The target was the flagellar secretion chaperone FliS from Paenibacillaceae.

Target sequence: MIYSPYQKYQQAQAQTASKSKLLIMLYDGAIRFVKAGIEGIEERNYEKANNNLCKAQAIIHELISSLNFDYPISKELLTMYEYMLHCLIESNIRKNKEKAEEALEYIVDLRETWMQVTKMPGAVGEA

Starting nanobody, numbered sequentially along the chain: QVQLQESGGGLVQPGGSLRLSCAASGTTFGLNWMGWYRQAPGKERELVASIFSRDFTNYAESVEGRFTISRDNVKNTLYLQMNSLKPEDTAMYYCRDLLTGSWGQGTQVTVSS

The predicted pose of the binder on its target:
Amino acid sequence: MIYSPYQKYQQAQAQTASKSKLLIMLYDGAIRFVKAGIEGIEERNYEKANNNLCKAQAIIHELISSLNFDYPISKELLTMYEYMLHCLIESNIRKNKEKAEEALEYIVDLRETWMQVTKMPGAVGEA
Amino acid sequence: QVQLQESGGGLVQPGGSLRLSCAASGTTFGLNWMGWYRQAPGKERELVASIFSRDFTNYAESVEGRFTISRDNVKNTLYLQMNSLKPEDTAMYYCRDLLTGSWGQGTQVTVSS
């Protein structure tokens, strides 16, 4: 068997497939809660905003607690998650939907990235 | 399959500037998960700058305010603008795709009078 960086990359993708689906589920939940929190702000329903933005924060804390720092991206993800928490907290305190919208953009980008990673042709042996 | 090729290194005097380039091929992620690392002689590789998502950037404290990471998605190229260079910036500089862990071959930067 020929050992190559391409083969090592494919093995890492296969081993993370079920974790990627779990991550996508967490991102989808966070997206739903942030959107509902934004709706709460727009409606001036501040209990709805608070409840949903706090639930989104809880999901971000779960994402942080599940980071594996053996992977090079994890330190950078932690920094990004901490910024997203800052945005959600500020949005809830100030009732400022623009900060929550900023966090939402990052969550959507992360979700789309993991969706594309799980569909890469070489990652599932389609080469 | 991602391949990364750095260029733009060289010899420069203290206070000078260099712009490093990292040409990427095979990447599918729009250079959204990239970093610049450096390795000085006898030291471990350290992160210098990273760029995440659209414009989320981070810098090592030692280079903050002097270095700027950027990208051109049309040319599929990552950049590191290095200003006010100091002798301690002397190192082999590498770009890295943080999603795949792939490294470039490196480009040498030497800051010496």

All structures and binding outcomes described here were predicted computationally, not measured.

The first mutant changed the binder from S to H at position 50 and G to R at position 101, which seemed to diminish predicted affinity sharply. S50 in CDR2 had hydrogen-bonded to target E76, while G101 in CDR3 had no regular partner. Histidine may have crowded E76, but no reliable complex emerged to show this.

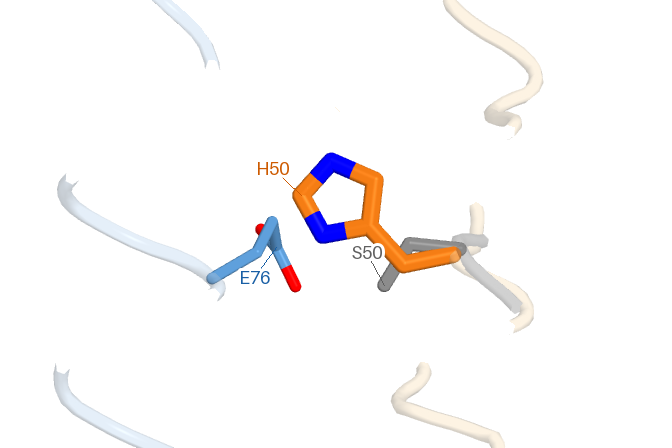
S to H at position 50 is overlaid on the earlier pose near target E76, with the old side chain gray, the new one orange and the target blue. Here and below, any dashes link polar atoms that lie close in one sampled model; a bond that most other predictions lack is treated as absent in the text.

By the model's reckoning, the mutant with F to Y at position 56 and N to L at position 58 bound far more weakly than the current lead, still the starting design. In CDR2, F56 had rested against target T79, M80, Y83 and Y106, and N58 had given target E76 a hydrogen bond that a leucine side chain cannot make. The mutant could not be placed with confidence.

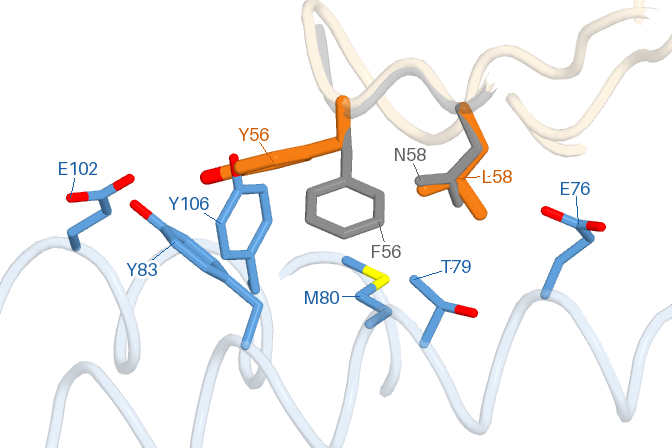
F to Y at position 56 and N to L at position 58 are overlaid on the earlier pose near target E76, M80 and Y106.

With the current lead as the baseline, F to V at position 52 and N to R at position 58 raised predicted affinity, and both were carried forward. The smaller V52 kept target M80 but gave up I73 and E76, while binder S53 gained contact with M80. R58 replaced the hydrogen bond to target E76 with a salt bridge and also touched T79, a gain that plausibly outweighed the lost ring.

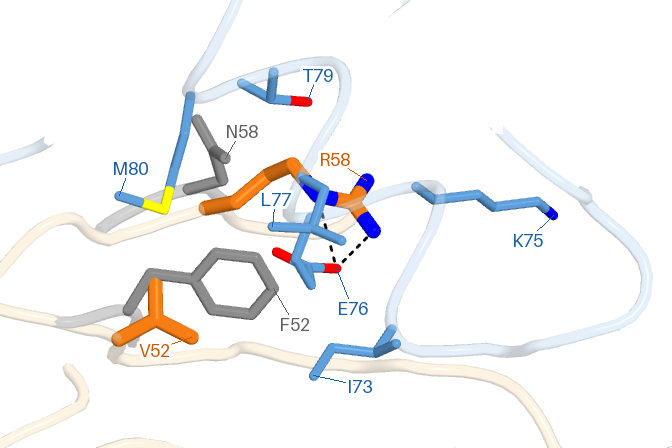
F to V at position 52 and N to R at position 58 are shown with target I73, E76, T79 and M80.

Binding was modelled for S to K at position 53 and F to W at position 56, which together hurt it badly. S53 had touched target M80 and Y106 and hydrogen-bonded to D109, whereas K53 only lay against D109. W56 lost target T79, and binder V52 lost target M80, suggesting that the larger side chains fitted poorly in this version of CDR2.

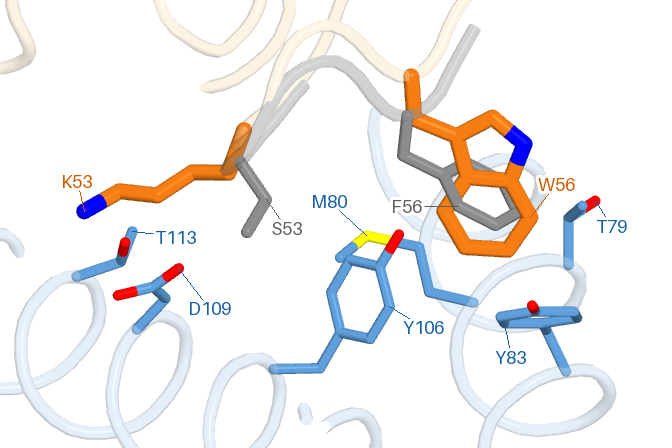
S to K at position 53 and F to W at position 56 are shown with target T79, M80, Y106 and D109.

Changing F to S at position 29 and S to D at position 53 seemed to reduce computed affinity greatly. CDR1 lost the contacts F29 had made with target Q116 and M120. The binder also sat differently, with D53 against target P72 and I73 and hydrogen-bonded to the I73 backbone. Repulsion from target D109, the serine's former partner, may have contributed.

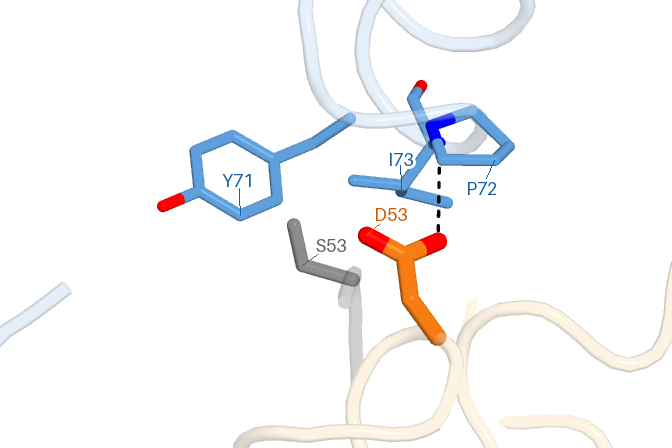
S to D at position 53 is shown near target Y71, P72 and I73, with the old binder overlaid on the new pose.

The mutant with R to Q at position 54 and R to K at position 58 was predicted to bind far more weakly than the current lead. R54 had only grazed target E105, Y106 and D109, while R58 had paired with target E76. Lysine kept the charge at position 58 but has less reach and fewer hydrogen-bond donors. With no dependable complex, the cause stayed open.

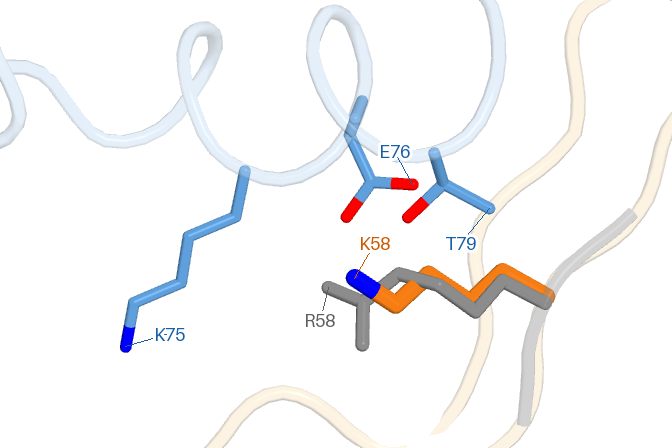
R to K at position 58 is overlaid on the earlier pose near target K75, E76 and T79.

Relative to the current lead, V to F at position 52, R to N at position 58 and T to S at position 100 lowered modelled affinity. F52 reached target E76 as well as M80, but N58 kept only target T79, making the lost salt bridge a likely cost. Binder S53 also left target M80, and S100 lost the threonine's faint contacts with target M120 and V124.

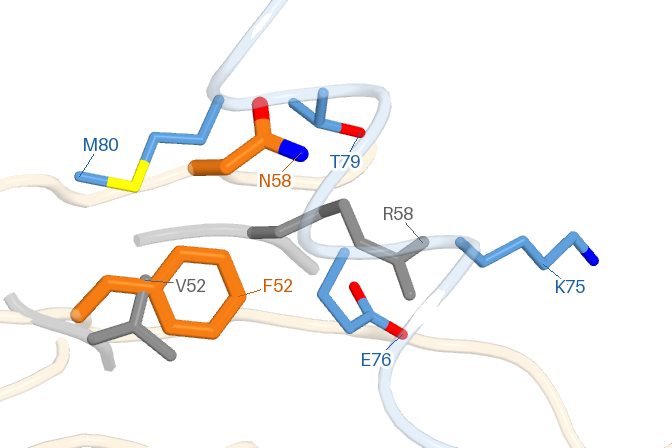
V to F at position 52 and R to N at position 58 are shown with target E76, T79 and M80.

Binding was computed for T to D at position 28, V to F at position 52 and F to W at position 56, which helped it, and this mutant became the current lead. F52 added target D109 and L110 to M80, W56 covered the same patch as F56, and D28, like T28, had no lasting contact. Binder N32 gained a hydrogen bond to target T113, W33 traded target T113 for E76, and S53 shifted its packing from target M80 to D109. The larger rings may have filled the surface around M80 better, although no replacement was tested alone.

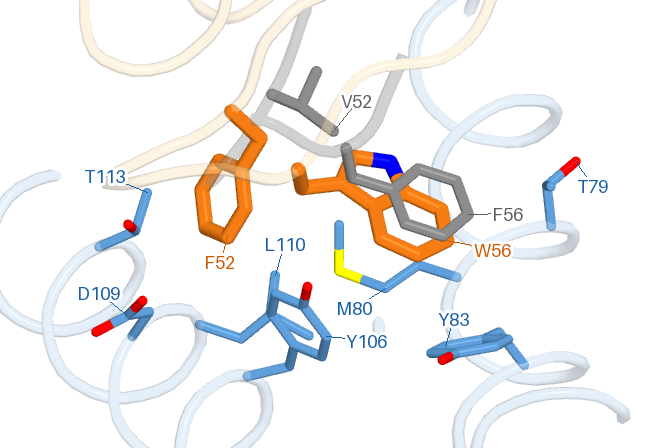
V to F at position 52 and F to W at position 56 are shown with target M80, Y83, Y106, D109 and L110.

Changing F to Y at position 29 and D to A at position 55 appeared to diminish predicted affinity. Y29 met target Q116 and M120 just as F29 had. The visible loss was the hydrogen bond from binder D55 to target Y106, which alanine did not replace.

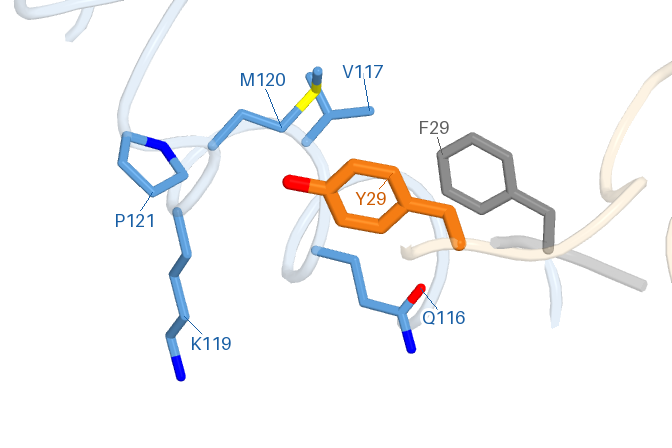
F to Y at position 29 is shown with target Q116, V117 and M120.

In the model's estimation, W to M at position 56 with L to F at position 99 gave a much weaker binder than the current lead. W56 had covered target T79, M80, Y83 and Y106, and L99 in CDR3 had nestled against target I73, T113 and W114. Methionine lacks a flat face to offer those tyrosines, though the mutant's placement was too uncertain to confirm this explanation.

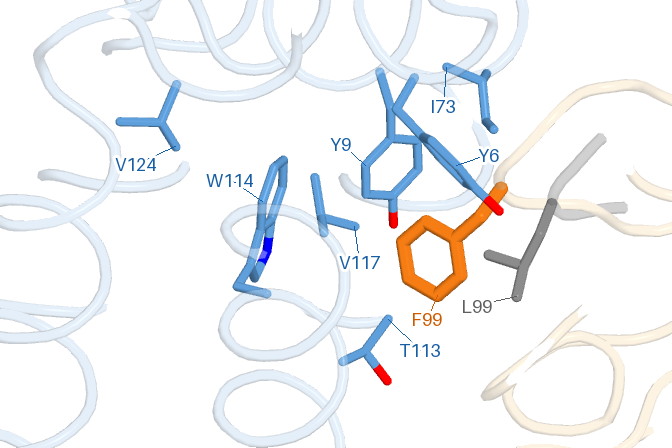
L to F at position 99 is shown with target I73, T113, W114 and V117.

Against the current lead, R to Y at position 54 and R to N at position 58 lowered expected affinity steeply. The replacements removed the salt bridges to target D109 and E76 respectively, and no convincing complex formed. This acidic surface probably favored positive partners.

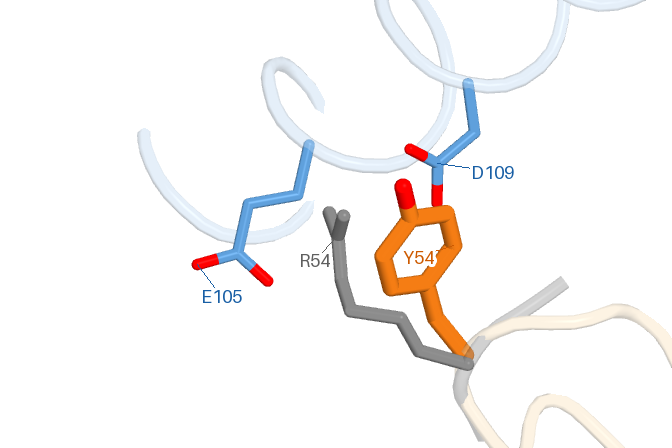
R to Y at position 54 is overlaid on the earlier pose near target E105 and D109.

Binding was modelled for F to K at position 52 and D to G at position 55, which neither clearly helped nor hurt, so the current lead stayed. K52 gave up target M80 and L110 for a salt bridge to D109 and a hydrogen bond to T113. G55 lost the bond to target Y106 and S53 its packing against target D109, while R54 gained a salt bridge to target E112. The new polar contacts may have offset the losses.

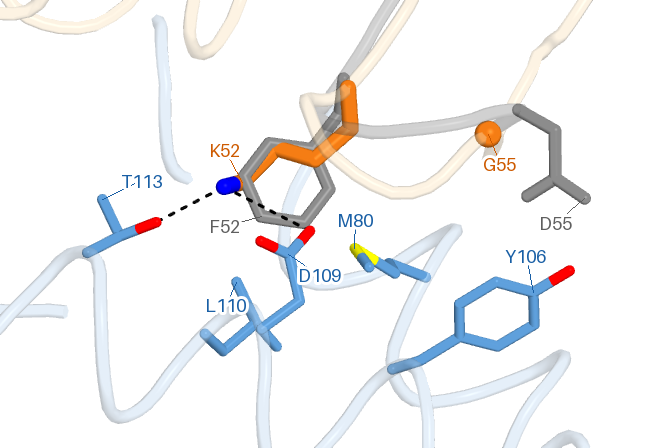
F to K at position 52 and D to G at position 55 are shown with target M80, Y106, D109 and T113.

Changing W to I at position 56 and L to W at position 99 seemed to cut predicted affinity severely. This took the ring away from target Y83 and Y106 and added bulk where leucine had met target I73 and W114. Either could have spoiled the fit, and no trustworthy arrangement was found to separate them.

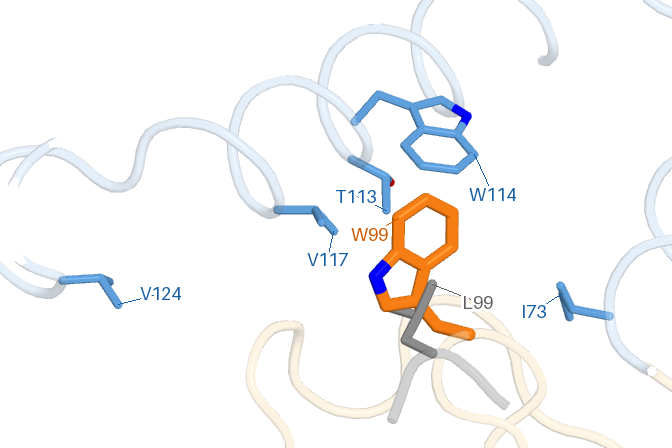
L to W at position 99 is shown with target I73, T113, W114 and V117.

By the model's reckoning, the mutant with S to K at position 53 and L to I at position 99 bound more strongly than the current lead, and it took over. K53 stayed against target D109 but hydrogen-bonded to T113 instead, while binder N32 lost its own bond to T113. I99 touched target V117 in place of I73, T113 and W114. K53 with W56 had fared badly earlier, so their value apparently depended on the surrounding residues.

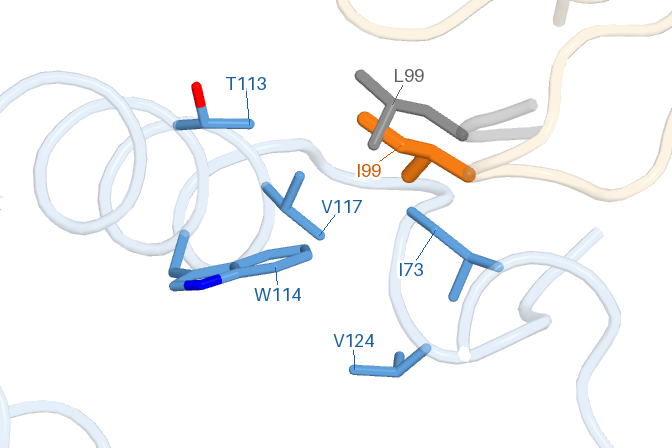
L to I at position 99 is shown with target I73, T113, W114 and V117.

With this lead as the baseline, N to R at position 32, R to P at position 96 and L to I at position 98 greatly lowered computed affinity. Position 32 moved from target T113 to M120, which binder F29 no longer touched. P96 lost target P72 and may have distorted CDR3. I98 kept target I73, and a new salt bridge from binder K53 to target E112 did not compensate.

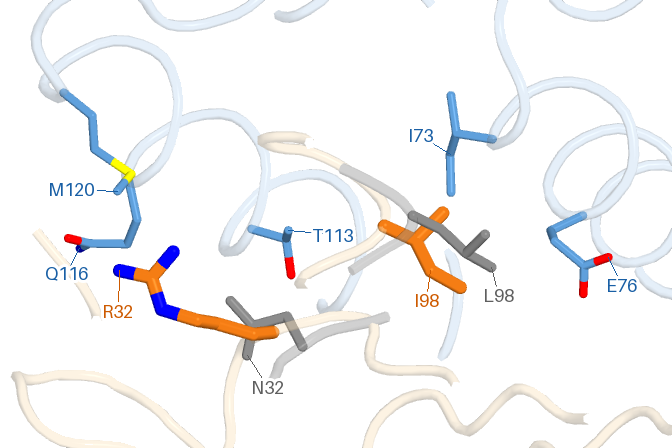
N to R at position 32 and L to I at position 98 are shown with target I73, T113 and M120.

Binding was predicted for N to Y at position 32, F to L at position 52 and W to F at position 56, which hurt it considerably. Y32 lost target T113, and L52 kept target M80 but exchanged D109 and L110 for E76. F56 retained the tryptophan's partners. Neighboring contacts shifted too, but none clearly explained so large a drop.

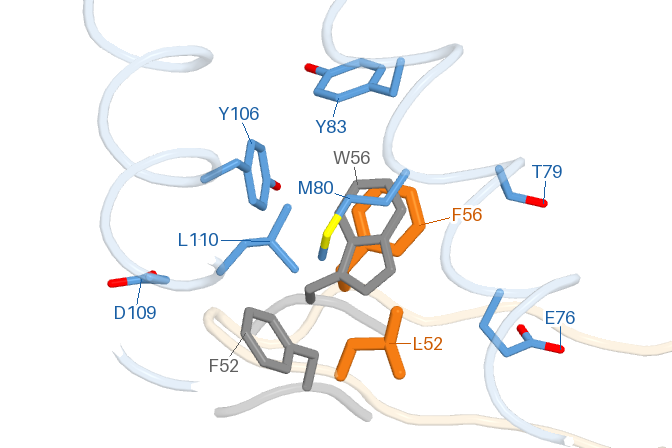
F to L at position 52 and W to F at position 56 are shown with target E76, M80, Y106 and L110.

Changing F to Y at position 29 and N to K at position 32 seemed to leave predicted affinity about intact, and neither replacement was kept. Y29 added target Q116 to M120, and K32 stayed on target T113 while hydrogen-bonding to Q116. Binder K53 also gained a salt bridge to target D109. Such polar contacts may gain little over contact with water.

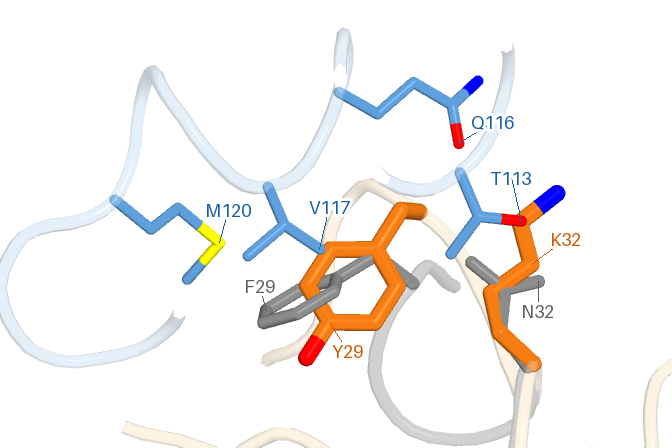
F to Y at position 29 and N to K at position 32 are shown with target T113, Q116 and M120.

The best design overall carried T to D at position 28, S to K at position 53, F to W at position 56, N to R at position 58 and L to I at position 99. It was predicted to bind far better than the start, with a confidently modelled interface.

Final sequence: QVQLQESGGGLVQPGGSLRLSCAASGTDFGLNWMGWYRQAPGKERELVASIFKRDWTRYAESVEGRFTISRDNVKNTLYLQMNSLKPEDTAMYYCRDLITGSWGQGTQVTVSS

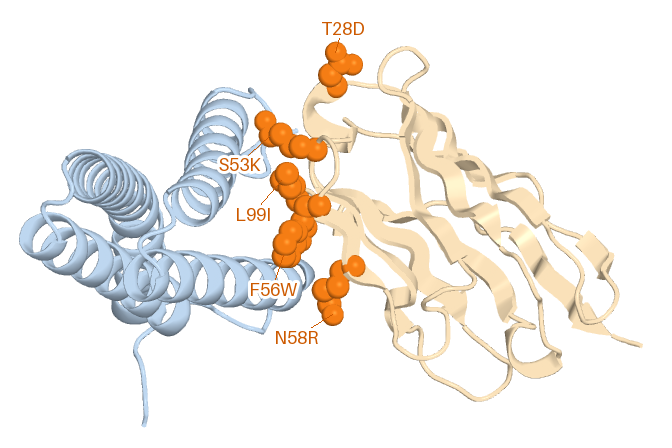
The final complex is shown with the target pale blue, the binder pale orange and the side chains that differ from the start as orange spheres.

The predictions favored a binder that covered the hydrophobic patch on the target's helices and paired with the acids beside it. Aromatic W33, F52 and W56 surrounded target M80, although lysine was tolerated at position 52 in one combination. Binder R58 and S50 engaged target E76, while the basic K53 and R54 met target D109. Around them, binder F29 touched target M120, R96 touched target P72, and the aliphatic L98 and I99 touched target I73 and V117.

The predictions disfavored mutants that removed R58, lost the ring at position 56, or introduced an aromatic at 99, an acid at 53, histidine at 50 or proline at 96. Because replacements always came in groups, these preferences were inferred from combinations.